Biochemist: What is the target, and where does the binder sit?

Structural biologist: It is a tRNA-specific adenosine deaminase from Selenomonadaceae. The site spans its N-terminus, its first helix and a helix near its C-terminus.

Biochemist: The target sequence is: MRPDYKYMAMALEEAELAMAQDEIPVGAVLVDSTGRVLSKGHNERESLHDATAHAEIQVIREAGKIMGDWHLTGCTLYVTLEPCPMCAGALIMAKISRVVYGLPDAKTGAVESIFNIPGHPALHQNIEVTAGIMEDECHEILMRFFKKRR

The starting design, a 67-residue minibinder, is: DIKKEILEIMKEELSNMSEEDAKYFEKFIARFASDDMLDEDAIAVFSYFMSKFGLEDAIEDFLKRLQ

Predicted complex (target, then binder):
């Protein structure tokens, strides 16, 4: 049994940290097959001056360091916003077994909305996808961020 | 039942909220009541949601009762 709401709430806490630093409030948590949290992180694109410093990339990199292994087989990534094409590709490269996201992204979503990169038949990947966990909360935090910047 | 206690706490806080906040809170309560989740899920969701509205005292009081 996987406590998806618990881990998404942790990802939302990371998104709040990004908000406090004037970063787009997207948070992520990476969990191994035993339920251990390997890494937590959030968007840091502005603070790191790095276009690739998305929440997903941050947690994948950190987890690899902690594990001493780039293979993240059996791990589940929890993220507040549907992964973009870069991050969906990173899931495949890291061999992540499951992705859980809160809010679909109609503009750049690459898991279900615009593309289905994790499920593309040519890639021979069986990444399990769960969508919509705490979706309204994931939407609300983004709306707060963009209201302040209109 | 942990989820039932959480729901009662949230419903009590509704009367002290602005009209806009109460509408959002009611939607959340309805979805929370209908969702099937583990006790640890319910506690985590409750904690996150209540802290967003500055209701940390309600969280702390509830957590003390679980001990």
């Amino acid at each position: 049994m996987r406590p998806d709401y618990k881990y998404m709430a942790m990802a939302l806490e990371e998104a709040e940290l990004a908000m406090a630093q004037d970063e787009i409030p997207v948070g992520a948590v990476l969990v191994d097959s035993t339920g251990r949290v390997l890494s937590k992180g959030h968007n840091e694109r502005e603070s790191l001056h790095d276009a690739t410093a998305h929440a997903e990339i941050q947690v994948i990199r950190e987890a690899g360091k902690i594990m001493g292994d780039w293979h993240l087989t059996g791990c589940t990534l929890y993220v507040t916003l549907e992964p973009c094409p870069m991050c969906a590709g990173a899931l495949i490269m890291a061999k992540i077994s499951r992705v859980v996201y809160g809010l679909p992204d109609a503009k750049t979503g690459a898991v279900e909305s615009i593309f289905n990169i994790p499920g593309h038949p040519a890639l021979h990947q069986n990444i399990e996808v769960t969508a919509g966990i705490m979706e309204d909360e994931c939407h609300e935090i983004l709306m707060r961020f963009f209201k302040k910047r209109r | 039942d942990i989820k039932k206690e959480i729901l009662e706490i949230m419903k009590e806080e509704l009367s002290n909220m602005s009209e806009e906040d109460a509408k959002y809170f009611e939607k959340f309560i309805a979805r929370f009541a209908s969702d099937d989740m583990l006790d640890e899920d319910a506690i985590a969701v409750f904690s996150y949601f209540m802290s967003k509205f500055g209701l940390e005292d309600a969280i702390e009081d509830f957590l003390k009762r679980l001990q």

How should I read the comparisons?

Structural biologist: Every structure and binding effect here is computed, and however reasonable, none is measured. Each variant is compared with the parent sequence, the best design so far, and its replacements carry forward only if it ranks better.

Biochemist: What does K52R do in the binder's helix 3?

Structural biologist: It ranks better and joins the parent sequence. Arg52 keeps the lysine's salt bridge to target Glu140 and also lies against target Arg144. That added packing may outweigh the closeness of like charges.

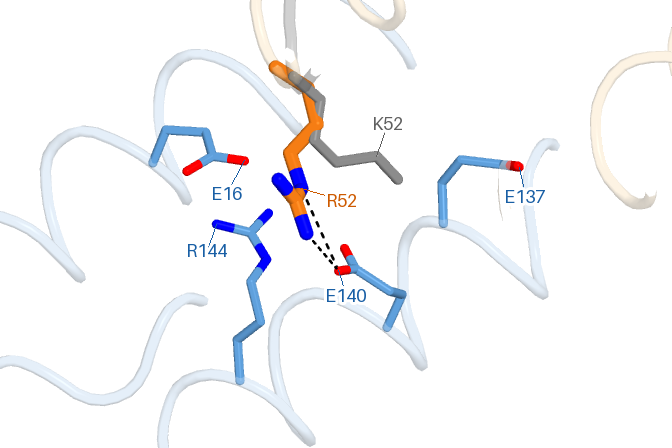
K52R near target Glu140 and Arg144, with the old side chain gray, the new one orange and target residues blue. The close-ups each come from a single predicted structure, whose polar contacts are dashed; the text counts only contacts that most of the models share.

Biochemist: And E40D, in the same helix?

Structural biologist: That ranks worse. Glu40 rests against target Pro3 and forms a salt bridge with Lys6, whereas aspartate only grazes Lys6, apparently too short. Binder Asp35 also loses its hydrogen bond to target Tyr5.

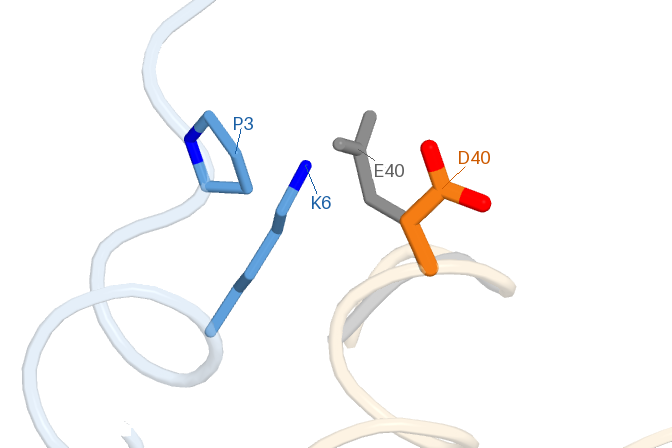
E40D beside target Pro3 and Lys6.

Biochemist: What about R31K+A44L?

Structural biologist: The calculation strongly disfavors it. In the parent sequence, Arg31 on helix 2 forms salt bridges with target Asp136 and Glu137, while Ala44 on helix 3 touches target Lys6. The variant cannot be placed reliably, and neither replacement can be blamed separately.

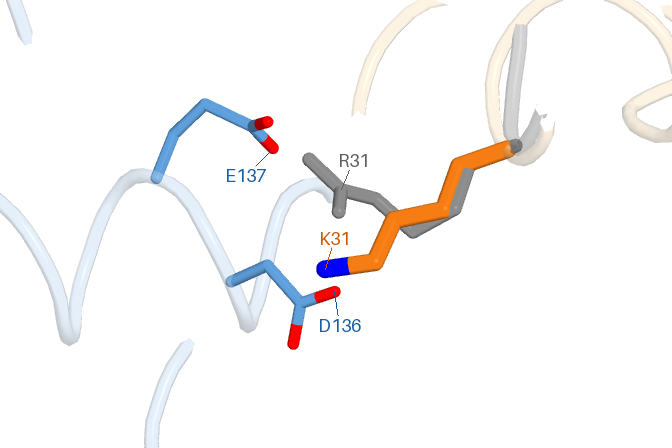
R31K laid onto the parent's pose, near target Asp136 and Glu137.

Biochemist: How does Y48W fare in helix 3?

Structural biologist: It ranks worse. Tryptophan reaches target Ala9 and Met134 but gives up the tyrosine's hydrogen bond to Glu16, which may be the cost. Binder Arg52 also pairs with target Glu16 and stops packing against Arg144.

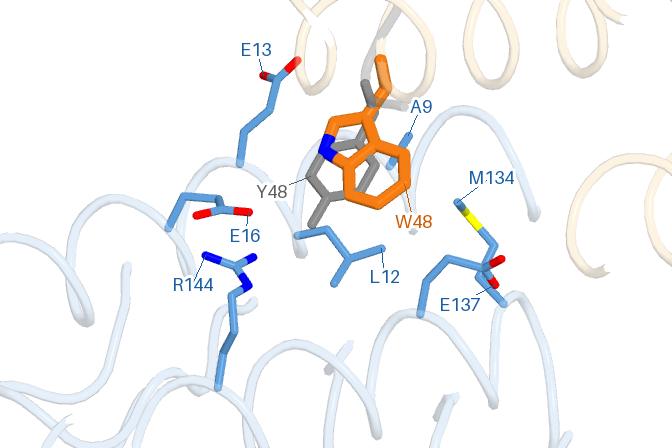
Y48W among target Ala9, Leu12, Glu16, Met134 and Glu137.

Biochemist: And Y24N, on helix 2?

Structural biologist: The calculation disfavors it. Tyr24 leans on target Glu140, while asparagine makes no lasting contact, probably for lack of reach. Binder Arg31 also loses its packing against target Asp136.

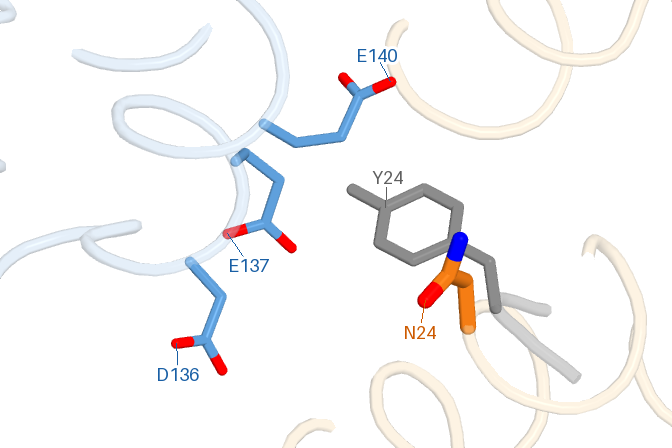
Y24N with target Asp136, Glu137 and Glu140.

Biochemist: What happens with R31V?

Structural biologist: It ranks far worse, with no dependable binding arrangement predicted. A short, nonpolar valine cannot replace arginine's salt bridges to target Asp136 and Glu137, and plausibly leaves those acids without a partner.

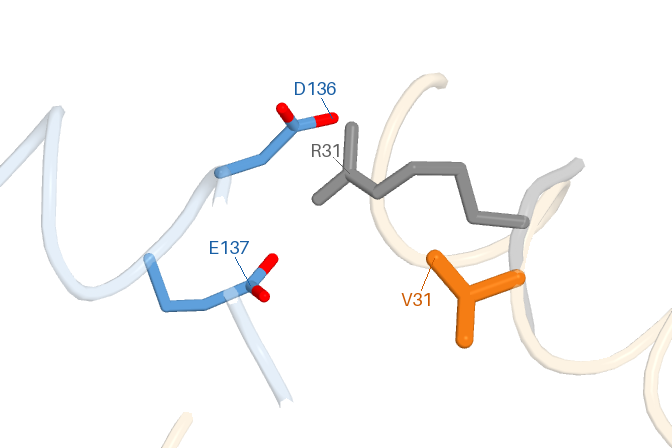
R31V laid onto the parent's pose, beside target Asp136 and Glu137.

Biochemist: What about E56P, in helix 4?

Structural biologist: The ranking is essentially unchanged, so Glu56 stays. Neither residue makes steady contact with the target. Elsewhere, binder Phe49 gains packing against target Glu137, while binder Arg31 loses packing against target Asp136.

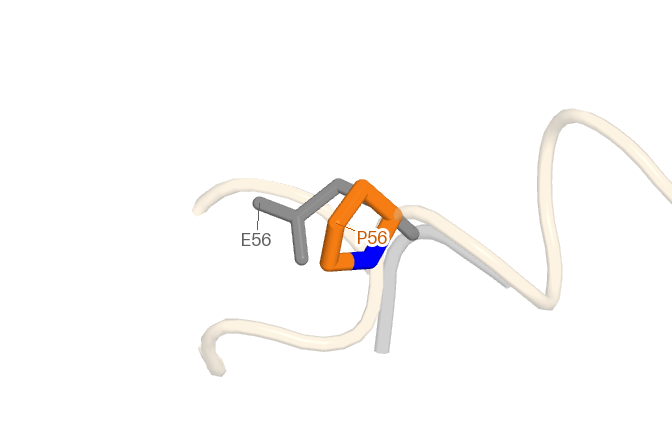
E56P, with no target residue close enough to draw.

Biochemist: And R31Y?

Structural biologist: It is strongly disfavored, and the binder's placement becomes uncertain. Arginine's salt bridges are no longer possible, and a bulky ring may fit this acidic patch poorly.

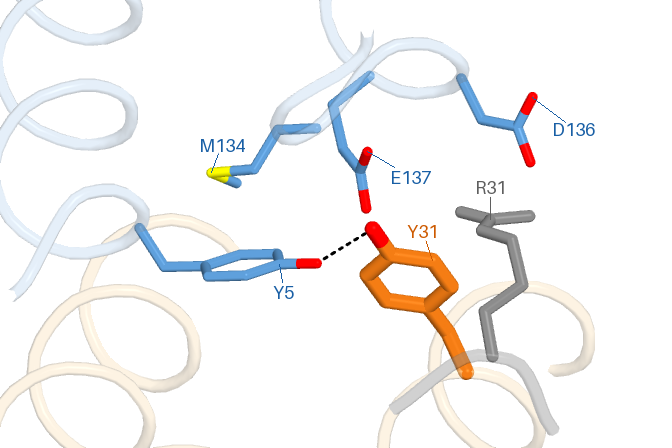
R31Y near target Tyr5, Met134, Asp136 and Glu137.

Biochemist: How does D41L do, in helix 3?

Structural biologist: It ranks far worse. Asp41 sits against target Pro3 and Tyr5 and hydrogen-bonds to the backbone of Tyr5 and Lys6. Aspartate suits the exposed amides at the start of a helix. Leucine cannot accept those bonds, which may be why no reliable pose emerges.

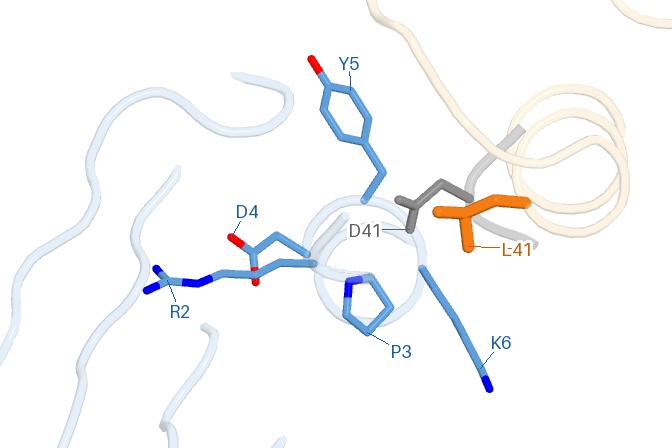
D41L beside target Pro3, Tyr5 and Lys6.

Biochemist: And V45L, a turn further along?

Structural biologist: This variant ranks worse. Leucine touches target Tyr5 and Met134 as valine does, but packing is lost between binder Met37 and target Tyr5, and between binder Tyr48 and target Glu16. The extra bulk may displace its neighbors.

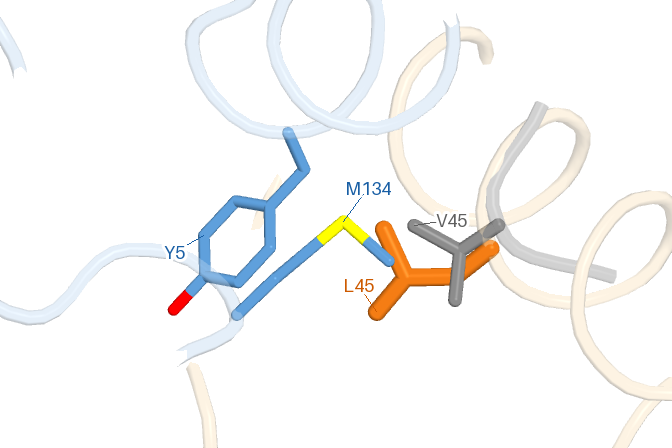
V45L with target Tyr5 and Met134.

Biochemist: What does E40M do?

Structural biologist: It is disfavored. Methionine still lies against target Pro3 and Lys6 but forms no salt bridge, and binder Arg31 loses its bridge to target Glu137. Together with E40D, this suggests that the position needs both charge and length.

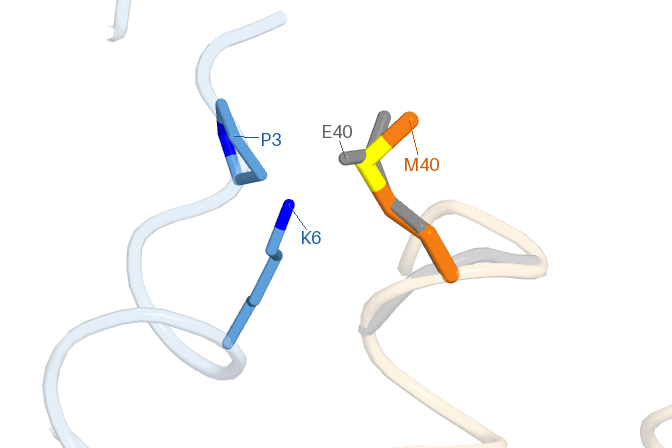
E40M next to target Pro3 and Lys6.

Biochemist: What about D35R, in the loop between helices 2 and 3?

Structural biologist: It ranks far better and enters the parent sequence. Aspartate's hydrogen bond to target Tyr5 gives way to packing against Tyr5 and Met134 and a salt bridge with Glu137. Arginine seems to suit a hydrophobic patch edged by acid, although binder Tyr48 loses contact with target Glu137.

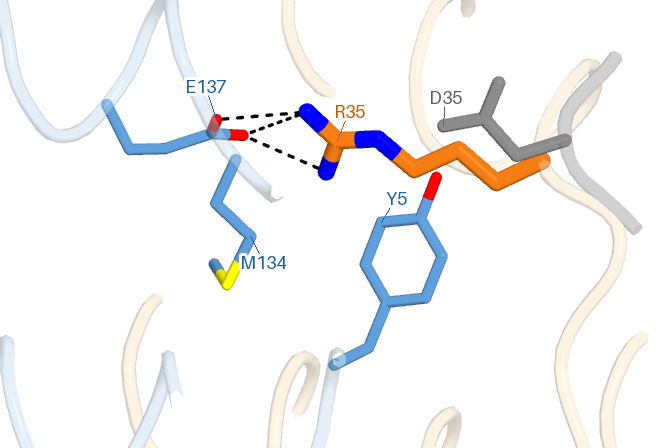
D35R with target Tyr5, Met134 and Glu137.

Biochemist: How does V45F compare?

Structural biologist: It ranks far worse. The ring keeps valine's contacts with target Tyr5 and Met134 and adds Glu137, but binder Arg35 comes away from Met134. As with leucine, crowding is a likely cause.

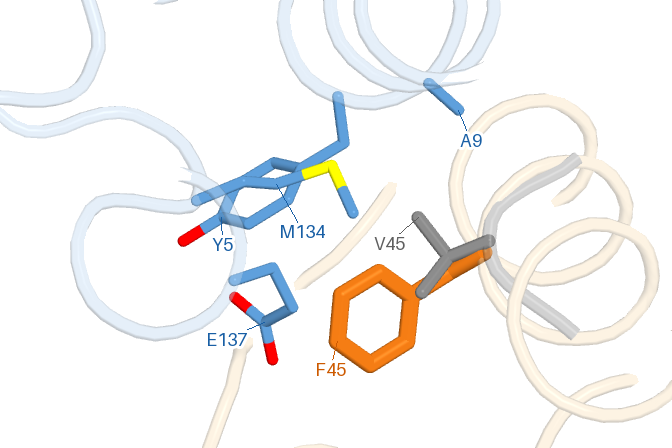
V45F among target Tyr5, Ala9, Met134 and Glu137.

Biochemist: And M37Y, in the binder's loop?

Structural biologist: The calculation strongly disfavors it. Both side chains touch target Tyr5, and binder Arg35 again loses target Met134. These contacts do not fully explain so large a drop.

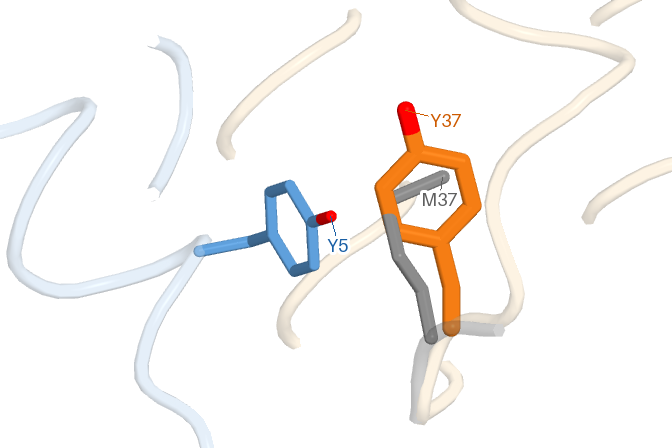
M37Y beside target Tyr5.

Biochemist: What happens with E40Y+Y48W?

Structural biologist: The pair ranks far worse. Tyr40 loses the hold on target Pro3 and Lys6, and Trp48 again trades the hydrogen bond to target Glu16 for other packing. Binder Arg52 pairs with Glu16 and leaves target Arg144, while binder Arg35 leaves target Met134. Both replacements may contribute.

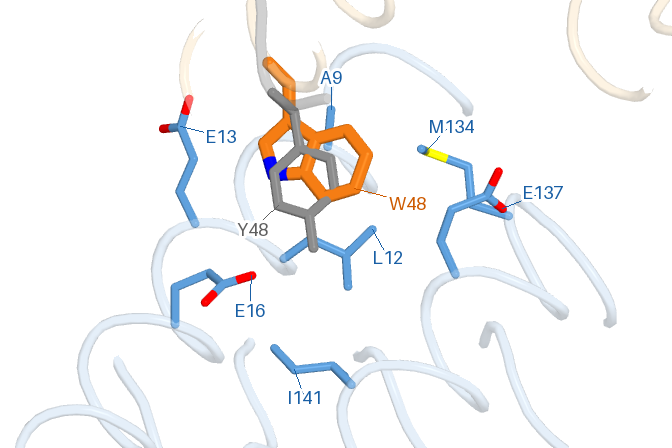
Y48W in the paired variant, near target Ala9, Leu12, Glu16, Met134 and Glu137.

Biochemist: And R35H+A44Q?

Structural biologist: That combination is heavily disfavored. Gln44 keeps target Lys6, adds Ala9 and Met10, and hydrogen-bonds to Glu13. His35 retains target Tyr5 but loses Met134 and the Glu137 salt bridge. Those losses may dominate, but neither replacement is seen alone.

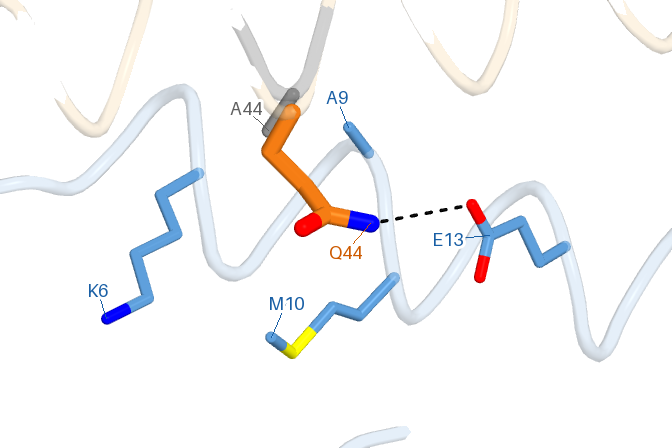
A44Q with target Lys6, Ala9, Met10 and Glu13.

Biochemist: What does R31N do?

Structural biologist: The calculation favors it, so it joins the parent sequence. A hydrogen bond to target Asp136 replaces arginine's salt bridge, and binder Lys27, Phe28 and Phe49 gain packing against target Asp136, Glu140 and Glu137, respectively. With binder Arg35 now pairing with Glu137, a compact polar residue may suffice. The earlier variants at this position all lack Arg35, so they are not directly comparable.

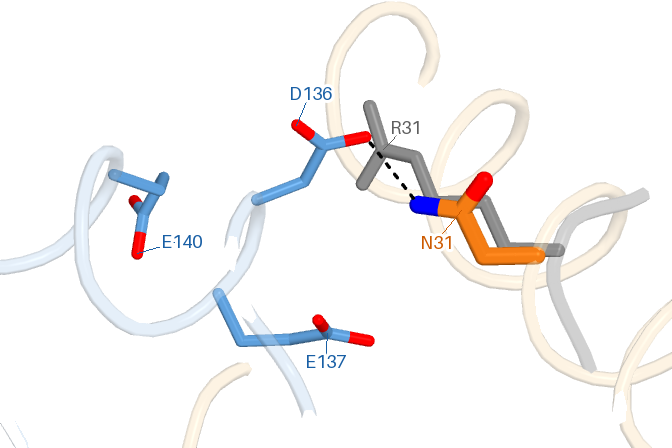
R31N near target Asp136, Glu137 and Glu140.

Biochemist: How about R52G?

Structural biologist: It ranks far worse. Glycine gives up the salt bridge to target Glu140 and the contact with Arg144, and may also loosen the helix. Binder Phe28 and Phe49 lose their new contacts, though binder Tyr48 regains target Glu137.

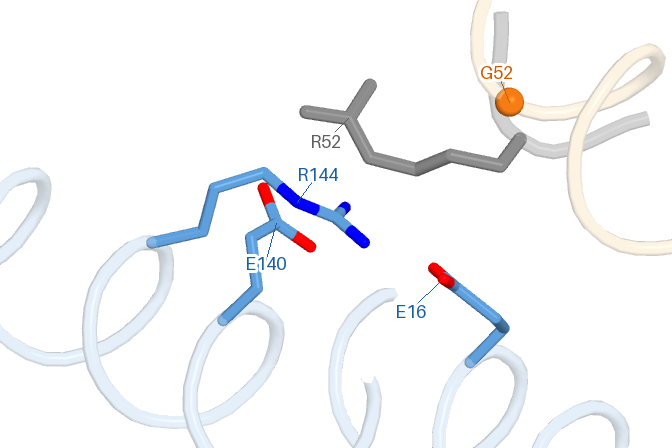
R52G with target Glu16, Glu140 and Arg144.

Biochemist: And Y24Q+S51K?

Structural biologist: It ranks better, and both replacements are kept. Gln24 preserves the packing against target Glu140 that the shorter asparagine loses. On helix 3, Lys51 forms a salt bridge with target Glu13, where serine has no stable contact. Binder Lys27 leaves target Asp136. The new bridge could help, but the credit belongs to the pair.

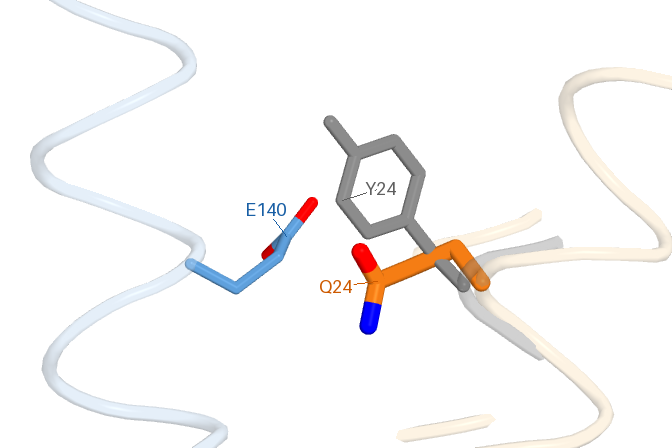
Y24Q beside target Glu140.

Biochemist: Which design ranks best overall?

Structural biologist: The one carrying Y24Q+R31N+D35R+S51K+K52R. It ranks far better than the start, and its interface is predicted with confidence. Its sequence is: DIKKEILEIMKEELSNMSEEDAKQFEKFIANFASRDMLDEDAIAVFSYFMKRFGLEDAIEDFLKRLQ

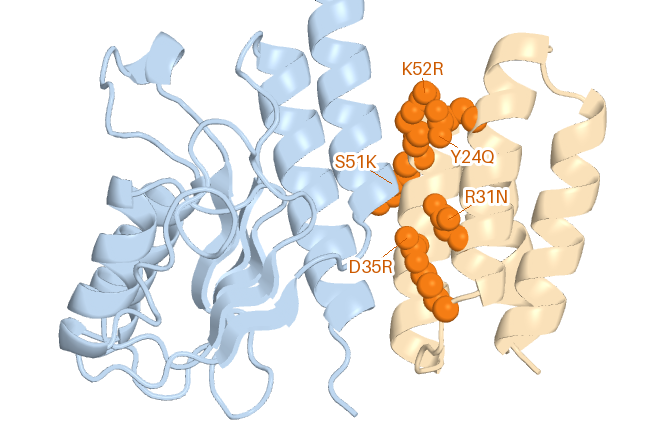
The whole final complex, with the target pale blue, the binder pale orange and side chains that differ from the start as orange spheres.

Biochemist: So what does this target want from a binder?

Structural biologist: The predictions favor long, positive side chains facing its acids: binder Arg35 at target Glu137, Arg52 at Glu140 and, less certainly, Lys51 at Glu13. Near the target's N-terminus they favor acids on the binder, with Asp41 accepting backbone hydrogen bonds and Glu40 reaching target Lys6.

Around target Tyr5 and Met134, they prefer a compact Val45 and a flexible Met37 alongside Arg35. Binder Tyr48 supplies a hydrogen bond to target Glu16, and Asn31 supplies one to Asp136, at least with Arg35 present. Binder position 24 appears to need enough length to reach target Glu140.

The changes to avoid are extra bulk at binder positions 37, 45 and 48, shortening or neutralizing Glu40, a hydrophobic residue at 41, and removing the side chain at 52. Valine and tyrosine at 31 also fare badly. Added contacts do not reliably improve the ranking when they come at the expense of a well-placed salt bridge or hydrogen bond.